Substitutions in an antibody Fv against a leucine-rich repeat target

The target is Leucine Rich repeats (2 copies), from Rhodopirellula's relative Rubripirellula lacrimiformis.

Target sequence: MNKSQRLRYLASAIEGSGAKANDAYGIDAHESQLADRHVVALAGWADLQFLIANFSRITNFSLPLICEFGRLTDLAIGGTRITDSAIRSAKFPDSITHLSLSDIPLTESSVENIR

Starting Fv, with heavy (HC) and light (LC) chains each numbered sequentially: VH: QVQLKQSDAELVKPGASVKISCKASGYTFTNYFMHWVKQKPEQGLDWIGYIDPADGTIKYNEKFKDKVTLTADKSSSTASMHLNSLTSEDSAVYFCKRDSSANDYWGQGTTLTVSS VL: DILMTQSHKFMSTSVGDRVSITCKASQDVSNLLAWYQQKPGRSPKVLIYSASRRHTGVPDRFTGSGSGTDFTLTISNVQSEDLTDYFCQQYNSLPYTFGVGTKLELK

Here is the predicted structure of the unmutated complex.
Amino acid sequence: MNKSQRLRYLASAIEGSGAKANDAYGIDAHESQLADRHVVALAGWADLQFLIANFSRITNFSLPLICEFGRLTDLAIGGTRITDSAIRSAKFPDSITHLSLSDIPLTESSVENIR
Amino acid sequence: QVQLKQSDAELVKPGASVKISCKASGYTFTNYFMHWVKQKPEQGLDWIGYIDPADGTIKYNEKFKDKVTLTADKSSSTASMHLNSLTSEDSAVYFCKRDSSANDYWGQGTTLTVSS
Amino acid sequence: DILMTQSHKFMSTSVGDRVSITCKASQDVSNLLAWYQQKPGRSPKVLIYSASRRHTGVPDRFTGSGSGTDFTLTISNVQSEDLTDYFCQQYNSLPYTFGVGTKLELK
Repeated sequence: MNKSQRLRYLASAIEGSGAKANDAYGIDAHESQLADRHVVALAGWADLQFLIANFSRITNFSLPLICEFGRLTDLAIGGTRITDSAIRSAKFPDSITHLSLSDIPLTESSVENIR
Repeated sequence: QVQLKQSDAELVKPGASVKISCKASGYTFTNYFMHWVKQKPEQGLDWIGYIDPADGTIKYNEKFKDKVTLTADKSSSTASMHLNSLTSEDSAVYFCKRDSSANDYWGQGTTLTVSS
Repeated sequence: DILMTQSHKFMSTSVGDRVSITCKASQDVSNLLAWYQQKPGRSPKVLIYSASRRHTGVPDRFTGSGSGTDFTLTISNVQSEDLTDYFCQQYNSLPYTFGVGTKLELK
């Protein structure tokens, strides 16, 4: 896909959520209505690098799908319906350089898992 | 096209209550949180809280919890902030704003003056 | 509460110069930081979100950098309309908090 086709694909996947595709590689969904169904629509996209979804409507269901984005560098999921139990067992991709889990109560097991 | 139009300036007596409104247009009102921010002259900004118009979820900054009540009316696309038991410390410009990211947009501000 | 510190309340510059405004967070806010411009009597206007991403319509001379606790807004080729107030804000953790601002003045 060229850059224009990638942006159209991303915009279609997040349609109605209030989220924005800011380039061919990033989604800004901060305080949006982004939900699990939008993450499912994104799941076939290997090139996503930037997902800011804190205070959105995503749940534990989305986290494994999000962790399949092998090029993801920036992830924020604080203030969502994702819980400690999902964080504890998550396999975050090695590409992550910025991770925000603000406002999620975490156990020591989860803190150790995200190291 | 996005517009957040706030109610007019208010001059009120100590002990009174006031309601400041913020009418949204040019976007889907329920897609974004509505935030409120206080600015006193020559001072920084204080985040008051937000309301999610989609489901009515509210979060307050603890320092405003007993001062402020936030509401949103989907039918009129209007968010409102009620301030009670006014004192001179409540004199400020109050802003409604959408989001703190790519979708950030601010109302024009409402000046509240509390004087005896 | 996360304290946002802008070390300089005032900064002097000349038109055409390059200036950098700093903001420090008292704890890690990841890249969830915004920069605002506010002209006298006006509402704030976002310049930068996610630490480094320009908001729609913001000129290229505004750049943001940093992550974690240390953030910088750089204005290259300063214009006369840029001589106003700049605030940082973290939106990583509630309550959201703002820096007290830096006023950019003509030297």

All structures and effects on binding described here come from a model's predictions, not from measurement.

The first design carries HC N103D. In CDR-H3, HC Asn103 hydrogen bonds to the backbone of target Gly18 and to target Lys20, against which it also rests. The substitution is predicted to weaken binding greatly, and the starting Fv remains the running best. The model finds no reliable placement for the variant. Although a carboxylate might seem suited to a lysine, it cannot donate a hydrogen bond as the amide can, which may matter more here.

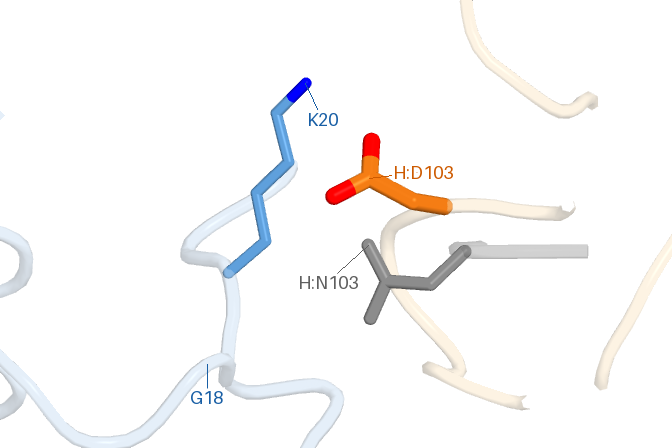
HC N103D is shown with the old side chain in gray, the new one in orange, and target Gly18 and Lys20 in blue. Dashes in these pictures mark polar contacts in a single prediction; the description keeps to bonds found in a majority of the models.

LC L32F replaces a CDR-L1 leucine that lies against target Ile52 and Ala76. By the model, this design is far less likely to bind. No dependable complex emerges, so one can only suggest that a rigid ring fits these strand residues less readily than an aliphatic side chain.

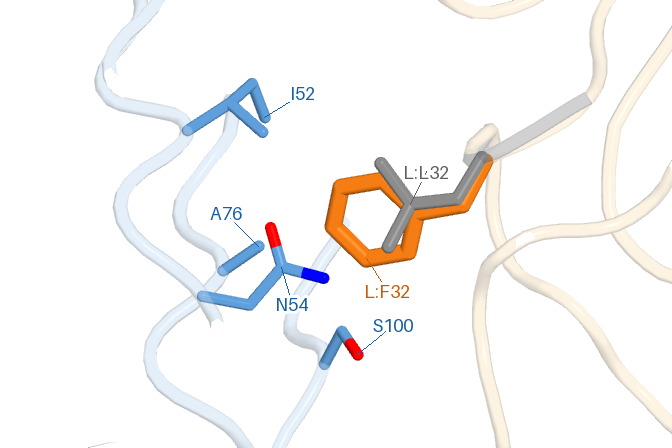
LC L32F is laid onto the earlier design's pose, beside target Ile52, Asn54, Ala76 and Ser100.

In CDR-L3, LC Y91F removes the hydroxyl from a tyrosine that rests on target His30. The calculation strongly disfavors it and yields no trustworthy binding geometry. The starting contacts do not explain this, since the ring is retained and the hydroxyl has no evident target partner.

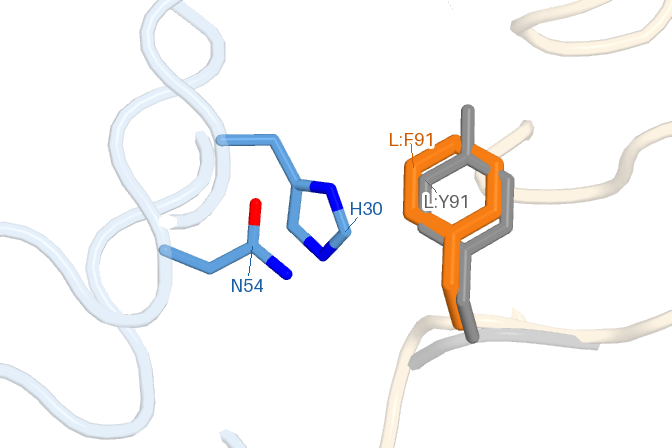
LC Y91F appears with target His30 and Asn54.

HC D99S changes a CDR-H3 aspartate that hydrogen bonds to target His30 and sits near target Glu31. It is expected to enhance affinity greatly, and the design becomes the running best. The serine bonds to the backbone of His30. The likely benefit is relief of repulsion between two carboxylates, achieved with a small residue that can still make a polar contact.

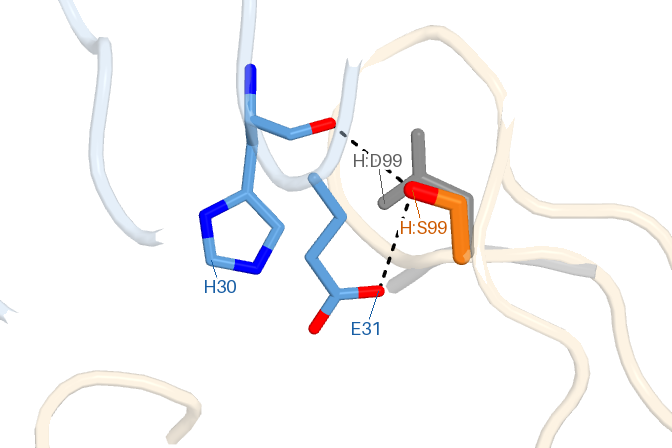
HC D99S is drawn beside target His30 and Glu31.

With HC Ser99 carried forward, HC A102D alters a CDR-H3 alanine that touches target Asp28 and bonds to it through the main chain. This is expected to hurt binding. The main-chain bond survives, but the packing goes, and HC Ser99 and HC Ser101 lose contacts with target His30. Placing one acid beside another probably nudges the loop out of position.

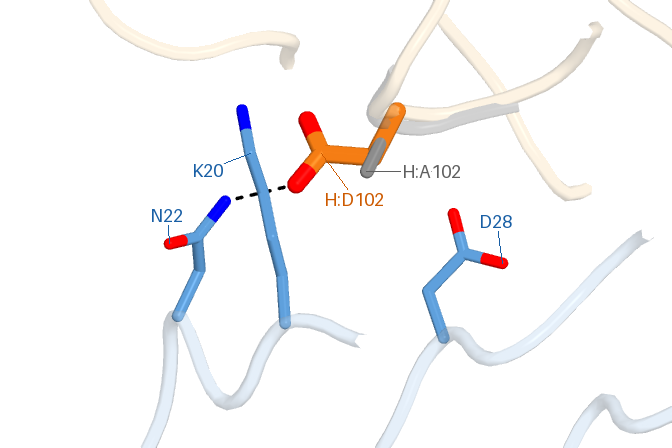
HC A102D is shown among target Lys20, Asn22 and Asp28.

LC L32I exchanges the leucine, which now leans on target Ile52, for its isomer. Predicted binding is essentially unchanged, and the leucine stays. Isoleucine makes the same contact, while HC Ser99 trades its bond to the target His30 backbone for packing against target Glu31. Either branched side chain of this size appears to serve.

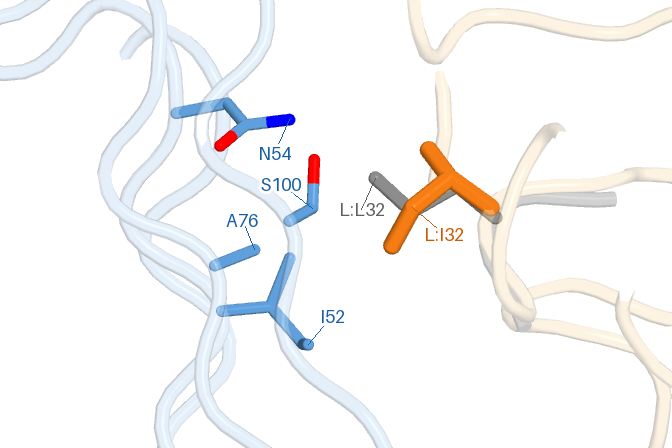
LC L32I appears with target Ile52, Asn54, Ala76 and Ser100.

The next design combines HC Y32L + HC S99H. The CDR-H1 tyrosine covers target Gly18 and bonds to its backbone, and the serine bonds to the backbone of target His30. The pair is disfavored by the calculation and is not kept. The leucine meets target Ser32, while the histidine bonds to His30 and presses against both it and target Glu31. Farther away, LC Ser67 loses its bond to target His98. Extra local contacts need not improve the whole interface, though this design cannot show which substitution is responsible.

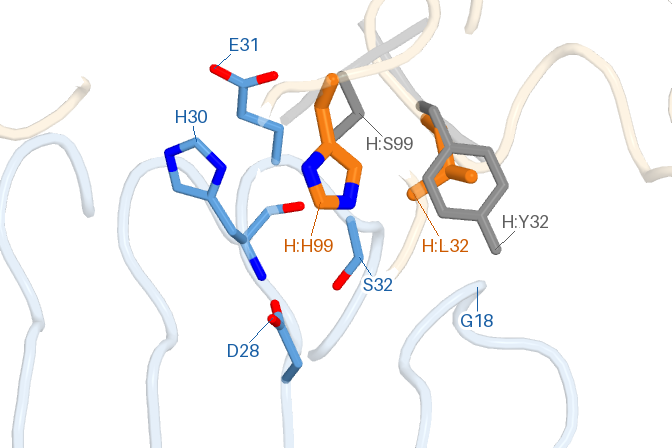
HC Y32L + HC S99H is drawn with target Gly18, Asp28, His30, Glu31 and Ser32.

HC S99G + LC N92L replaces that same serine along with a CDR-L3 asparagine, which bonds to target Ser100 and, through its backbone, to target Ser102. Together they are expected to reduce affinity sharply. The glycine only grazes target Glu31, and the leucine makes little contact with its surroundings. Hydrogen bonds disappear at both sites, so either could account for the loss.

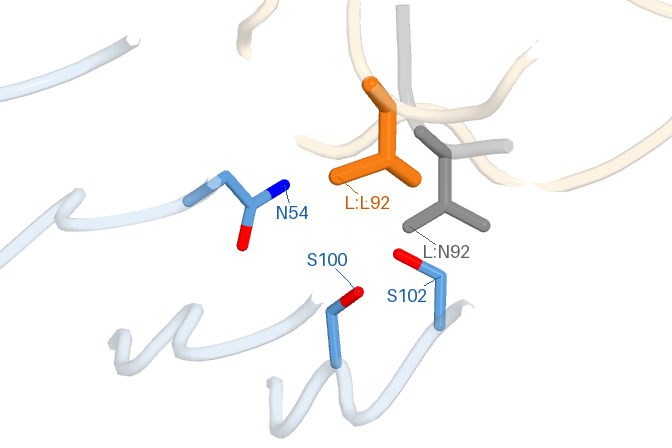
LC N92L is shown beside target Asn54, Ser100 and Ser102.

In CDR-H2, HC D55N neutralizes an aspartate that forms a salt bridge with target Arg57. The design is about as likely to bind, by the model, and the running best stands. The asparagine hardly reaches the arginine. HC Asp52 also pairs with Arg57, which may make the second bridge dispensable.

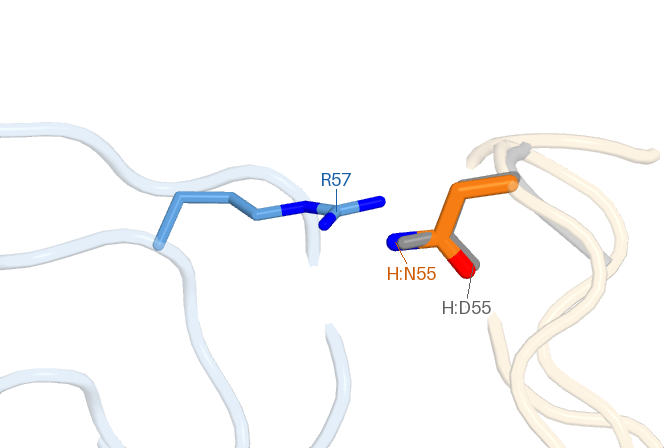
HC D55N appears with target Arg57.

HC A54E lengthens a neighboring alanine that only brushes target Gln33 and Arg57. It is expected neither to help nor to hurt, and is not carried forward. The glutamate settles against Gln33 without forming a salt bridge, perhaps because Arg57 already has acidic partners.

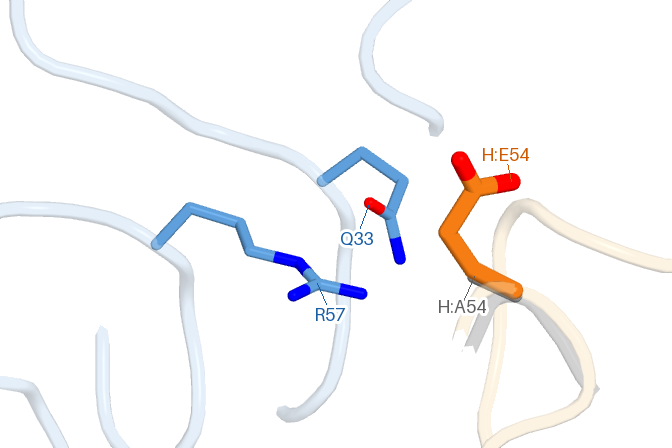
HC A54E is drawn with target Gln33 and Arg57.

HC N103K + LC Y91F changes the asparagine lying against target Lys20 and the tyrosine lying against target His30. The combination is predicted to weaken binding. The new lysine finds no lasting partner, and HC Ala102 no longer packs against target Asp28. The phenylalanine keeps the His30 contact and adds a main-chain bond to target Asn54. Repulsion between the lysines is plausible, but LC Y91F is itself disfavored in the starting Fv, so the cause remains unresolved.

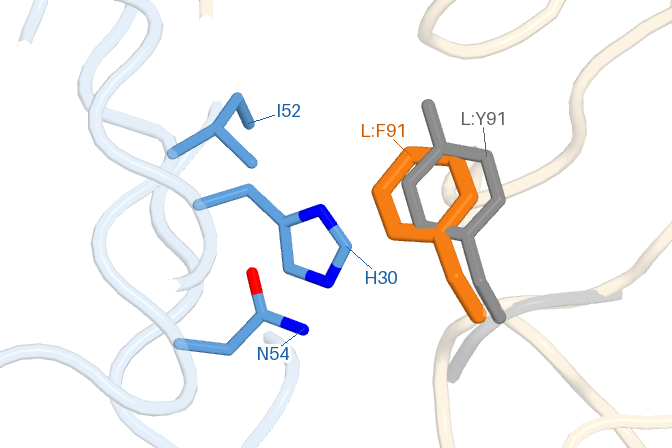
LC Y91F is shown among target His30, Ile52 and Asn54.

LC N92L now comes alone, replacing the asparagine that bonds to target Ser100 and Ser102. It is expected to hurt binding severely. Leucine keeps the main-chain bond to Ser102 and rests against it, but cannot bond to Ser100. Other contacts also go, including those of HC Thr30 with target Gln33 and HC His35 with target Glu31. This hydroxyl-bearing patch seems to need a polar partner, and the substitution could explain much of the earlier result with HC S99G.

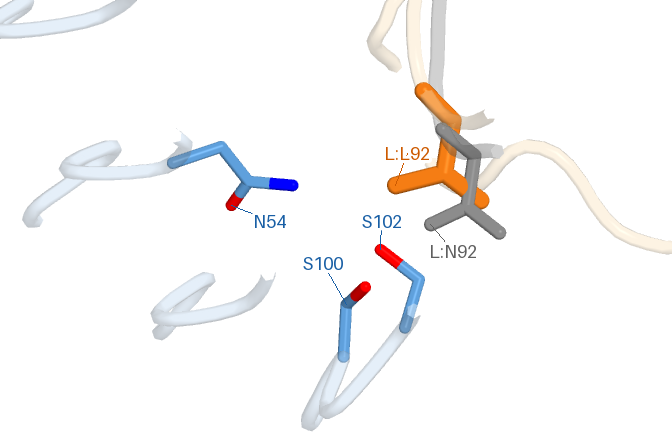
LC N92L appears with target Asn54, Ser100 and Ser102.

HC S101G + LC N31R alters a CDR-H3 serine that bonds to target Asp28 and touches target His30, together with a CDR-L1 asparagine that bonds to target Asp74. The calculation favors this design, and both substitutions enter the running best. The glycine has no consistent target contact, whereas the arginine forms a salt bridge with Asp74 and lies along target His98. The new charge pair is an attractive explanation, but glycine may also ease the loop's conformation, and neither is tested alone.

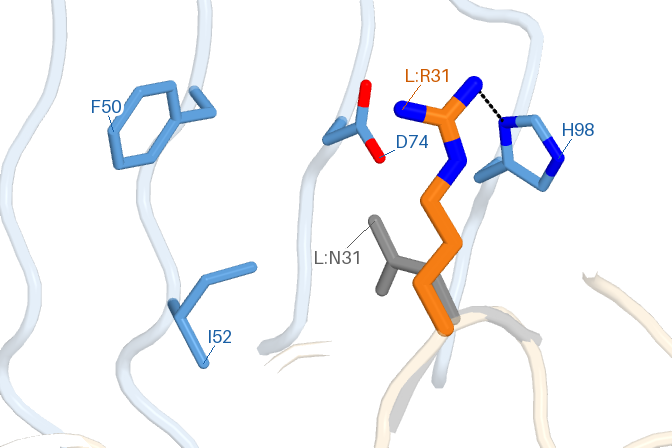
LC N31R is drawn with target Phe50, Ile52, Asp74 and His98.

In HC N31G + LC L32F, the outgoing CDR-H1 asparagine touches target Gly18 and the outgoing leucine touches target Ile52. The pair is expected to reduce affinity. Glycine gives up the Gly18 contact, while phenylalanine reaches both Ile52 and target Ala76. HC Ser100 gains bonds to target Glu31, but HC Tyr32, HC His35 and HC Ser99 all lose contacts. The larger ring may shift how the Fv sits, though the missing asparagine could also contribute.

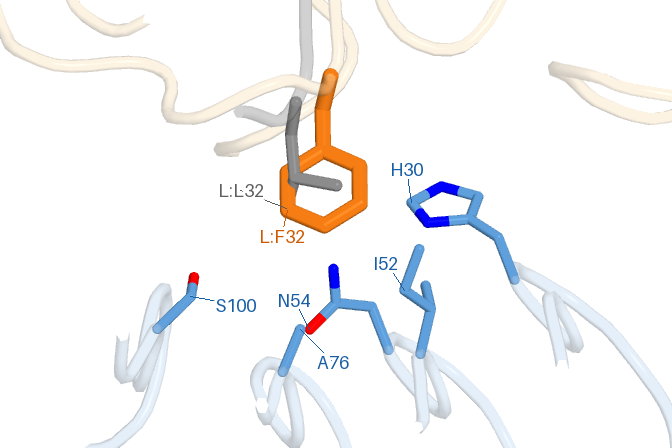
LC L32F is shown among target His30, Ile52, Asn54, Ala76 and Ser100.

HC S100K + LC Y96W replaces a CDR-H3 serine that scarcely meets the target and a CDR-L3 tyrosine that bonds to target His30 and Glu31 while resting on target Phe55. This design is much less likely to bind, by the model. Tryptophan retains the Glu31 and Phe55 contacts but not the His30 bond, and the lysine only skims His30. HC Ser99 also loses its bond there. Disturbed bonding around His30 is a likely cause, whichever larger residue brings it about.

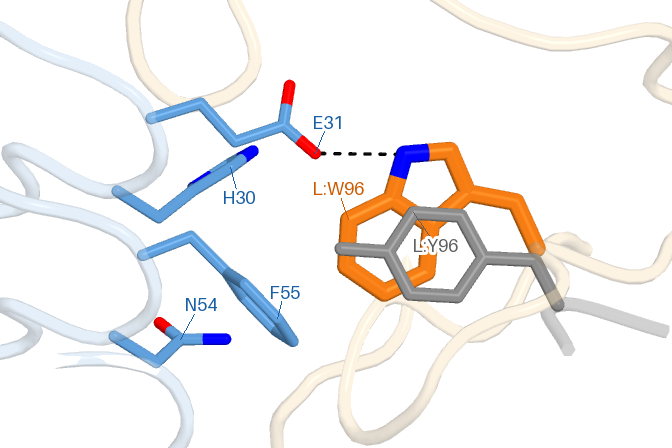
LC Y96W appears with target His30, Glu31, Asn54 and Phe55.

LC L94S shortens a CDR-L3 leucine that sits against target Phe55. The substitution is strongly disfavored by the calculation. Serine makes only glancing contact with Phe55 and target Asp103, and across the interface HC Asn103 lets go of target Gly18 and Lys20. Nonpolar contact with Phe55 may therefore help to orient the entire Fv.

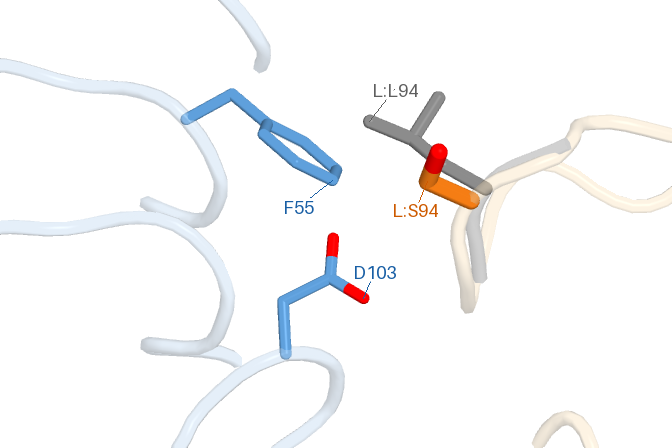
LC L94S is drawn beside target Phe55 and Asp103.

HC Y32L, on its own, replaces the tyrosine that covers target Gly18 and bonds to its backbone. It is predicted to strengthen binding and joins the running best. Leucine touches both Gly18 and target Ser32. Its neighbor HC Asn31 gains bonds to the backbones of target Gly16 and Gln33 and contact with target Ser17, although HC Asn103 loses its bond to target Lys20. The smaller residue probably lets CDR-H1 settle closer. This points to HC S99H as the liability in the earlier pair, though the two backgrounds differ.

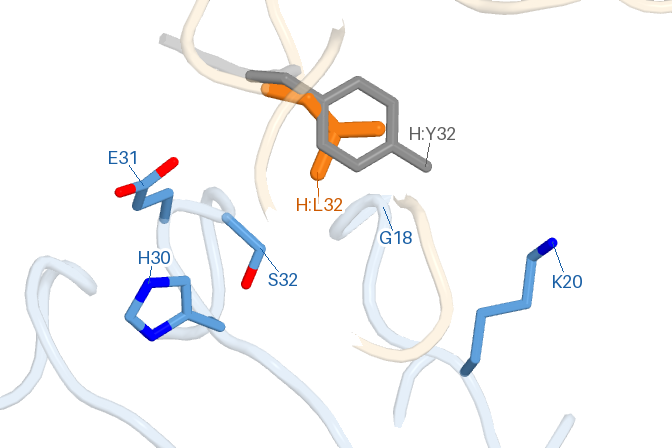
HC Y32L is shown with target Gly18, Lys20, His30, Glu31 and Ser32.

The best design overall carries HC Y32L + HC D99S + HC S101G + LC N31R. Its interface is modelled with confidence, and it is predicted to bind far better than the starting Fv.

Final sequence: VH: QVQLKQSDAELVKPGASVKISCKASGYTFTNLFMHWVKQKPEQGLDWIGYIDPADGTIKYNEKFKDKVTLTADKSSSTASMHLNSLTSEDSAVYFCKRSSGANDYWGQGTTLTVSS VL: DILMTQSHKFMSTSVGDRVSITCKASQDVSRLLAWYQQKPGRSPKVLIYSASRRHTGVPDRFTGSGSGTDFTLTISNVQSEDLTDYFCQQYNSLPYTFGVGTKLELK

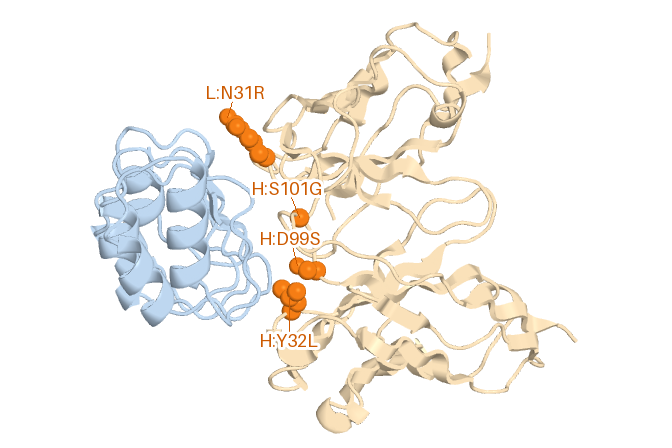
The whole final complex has the target in pale blue and the binder in pale orange, with side chains that differ from the start as orange spheres.

The predictions favor a binder that surrounds target His30 and Glu31 with hydrogen-bonding partners and keeps negative charge away from them. A small, neutral, polar residue at HC position 99 gives the clearest gain, working alongside HC His35, LC Tyr91 and LC Tyr96. Amides suit HC position 103, by target Gly18 and Lys20, and LC position 92, by target Ser100. Medium aliphatic side chains suit LC position 94 on target Phe55, LC position 32 on target Ile52, and HC position 32 by target Gly18 and Ser32. LC Arg31 opposite target Asp74 is favored in company with HC Gly101, while HC positions 54 and 55 tolerate the changes tried.

The calculations argue against acids beside target Asp28 or Glu31, against charge at HC position 103, and against making LC position 92 nonpolar or LC position 94 small and polar. They also disfavor phenylalanine at LC positions 32 and 91 and, on evidence from paired substitutions only, bulkier residues around target His30.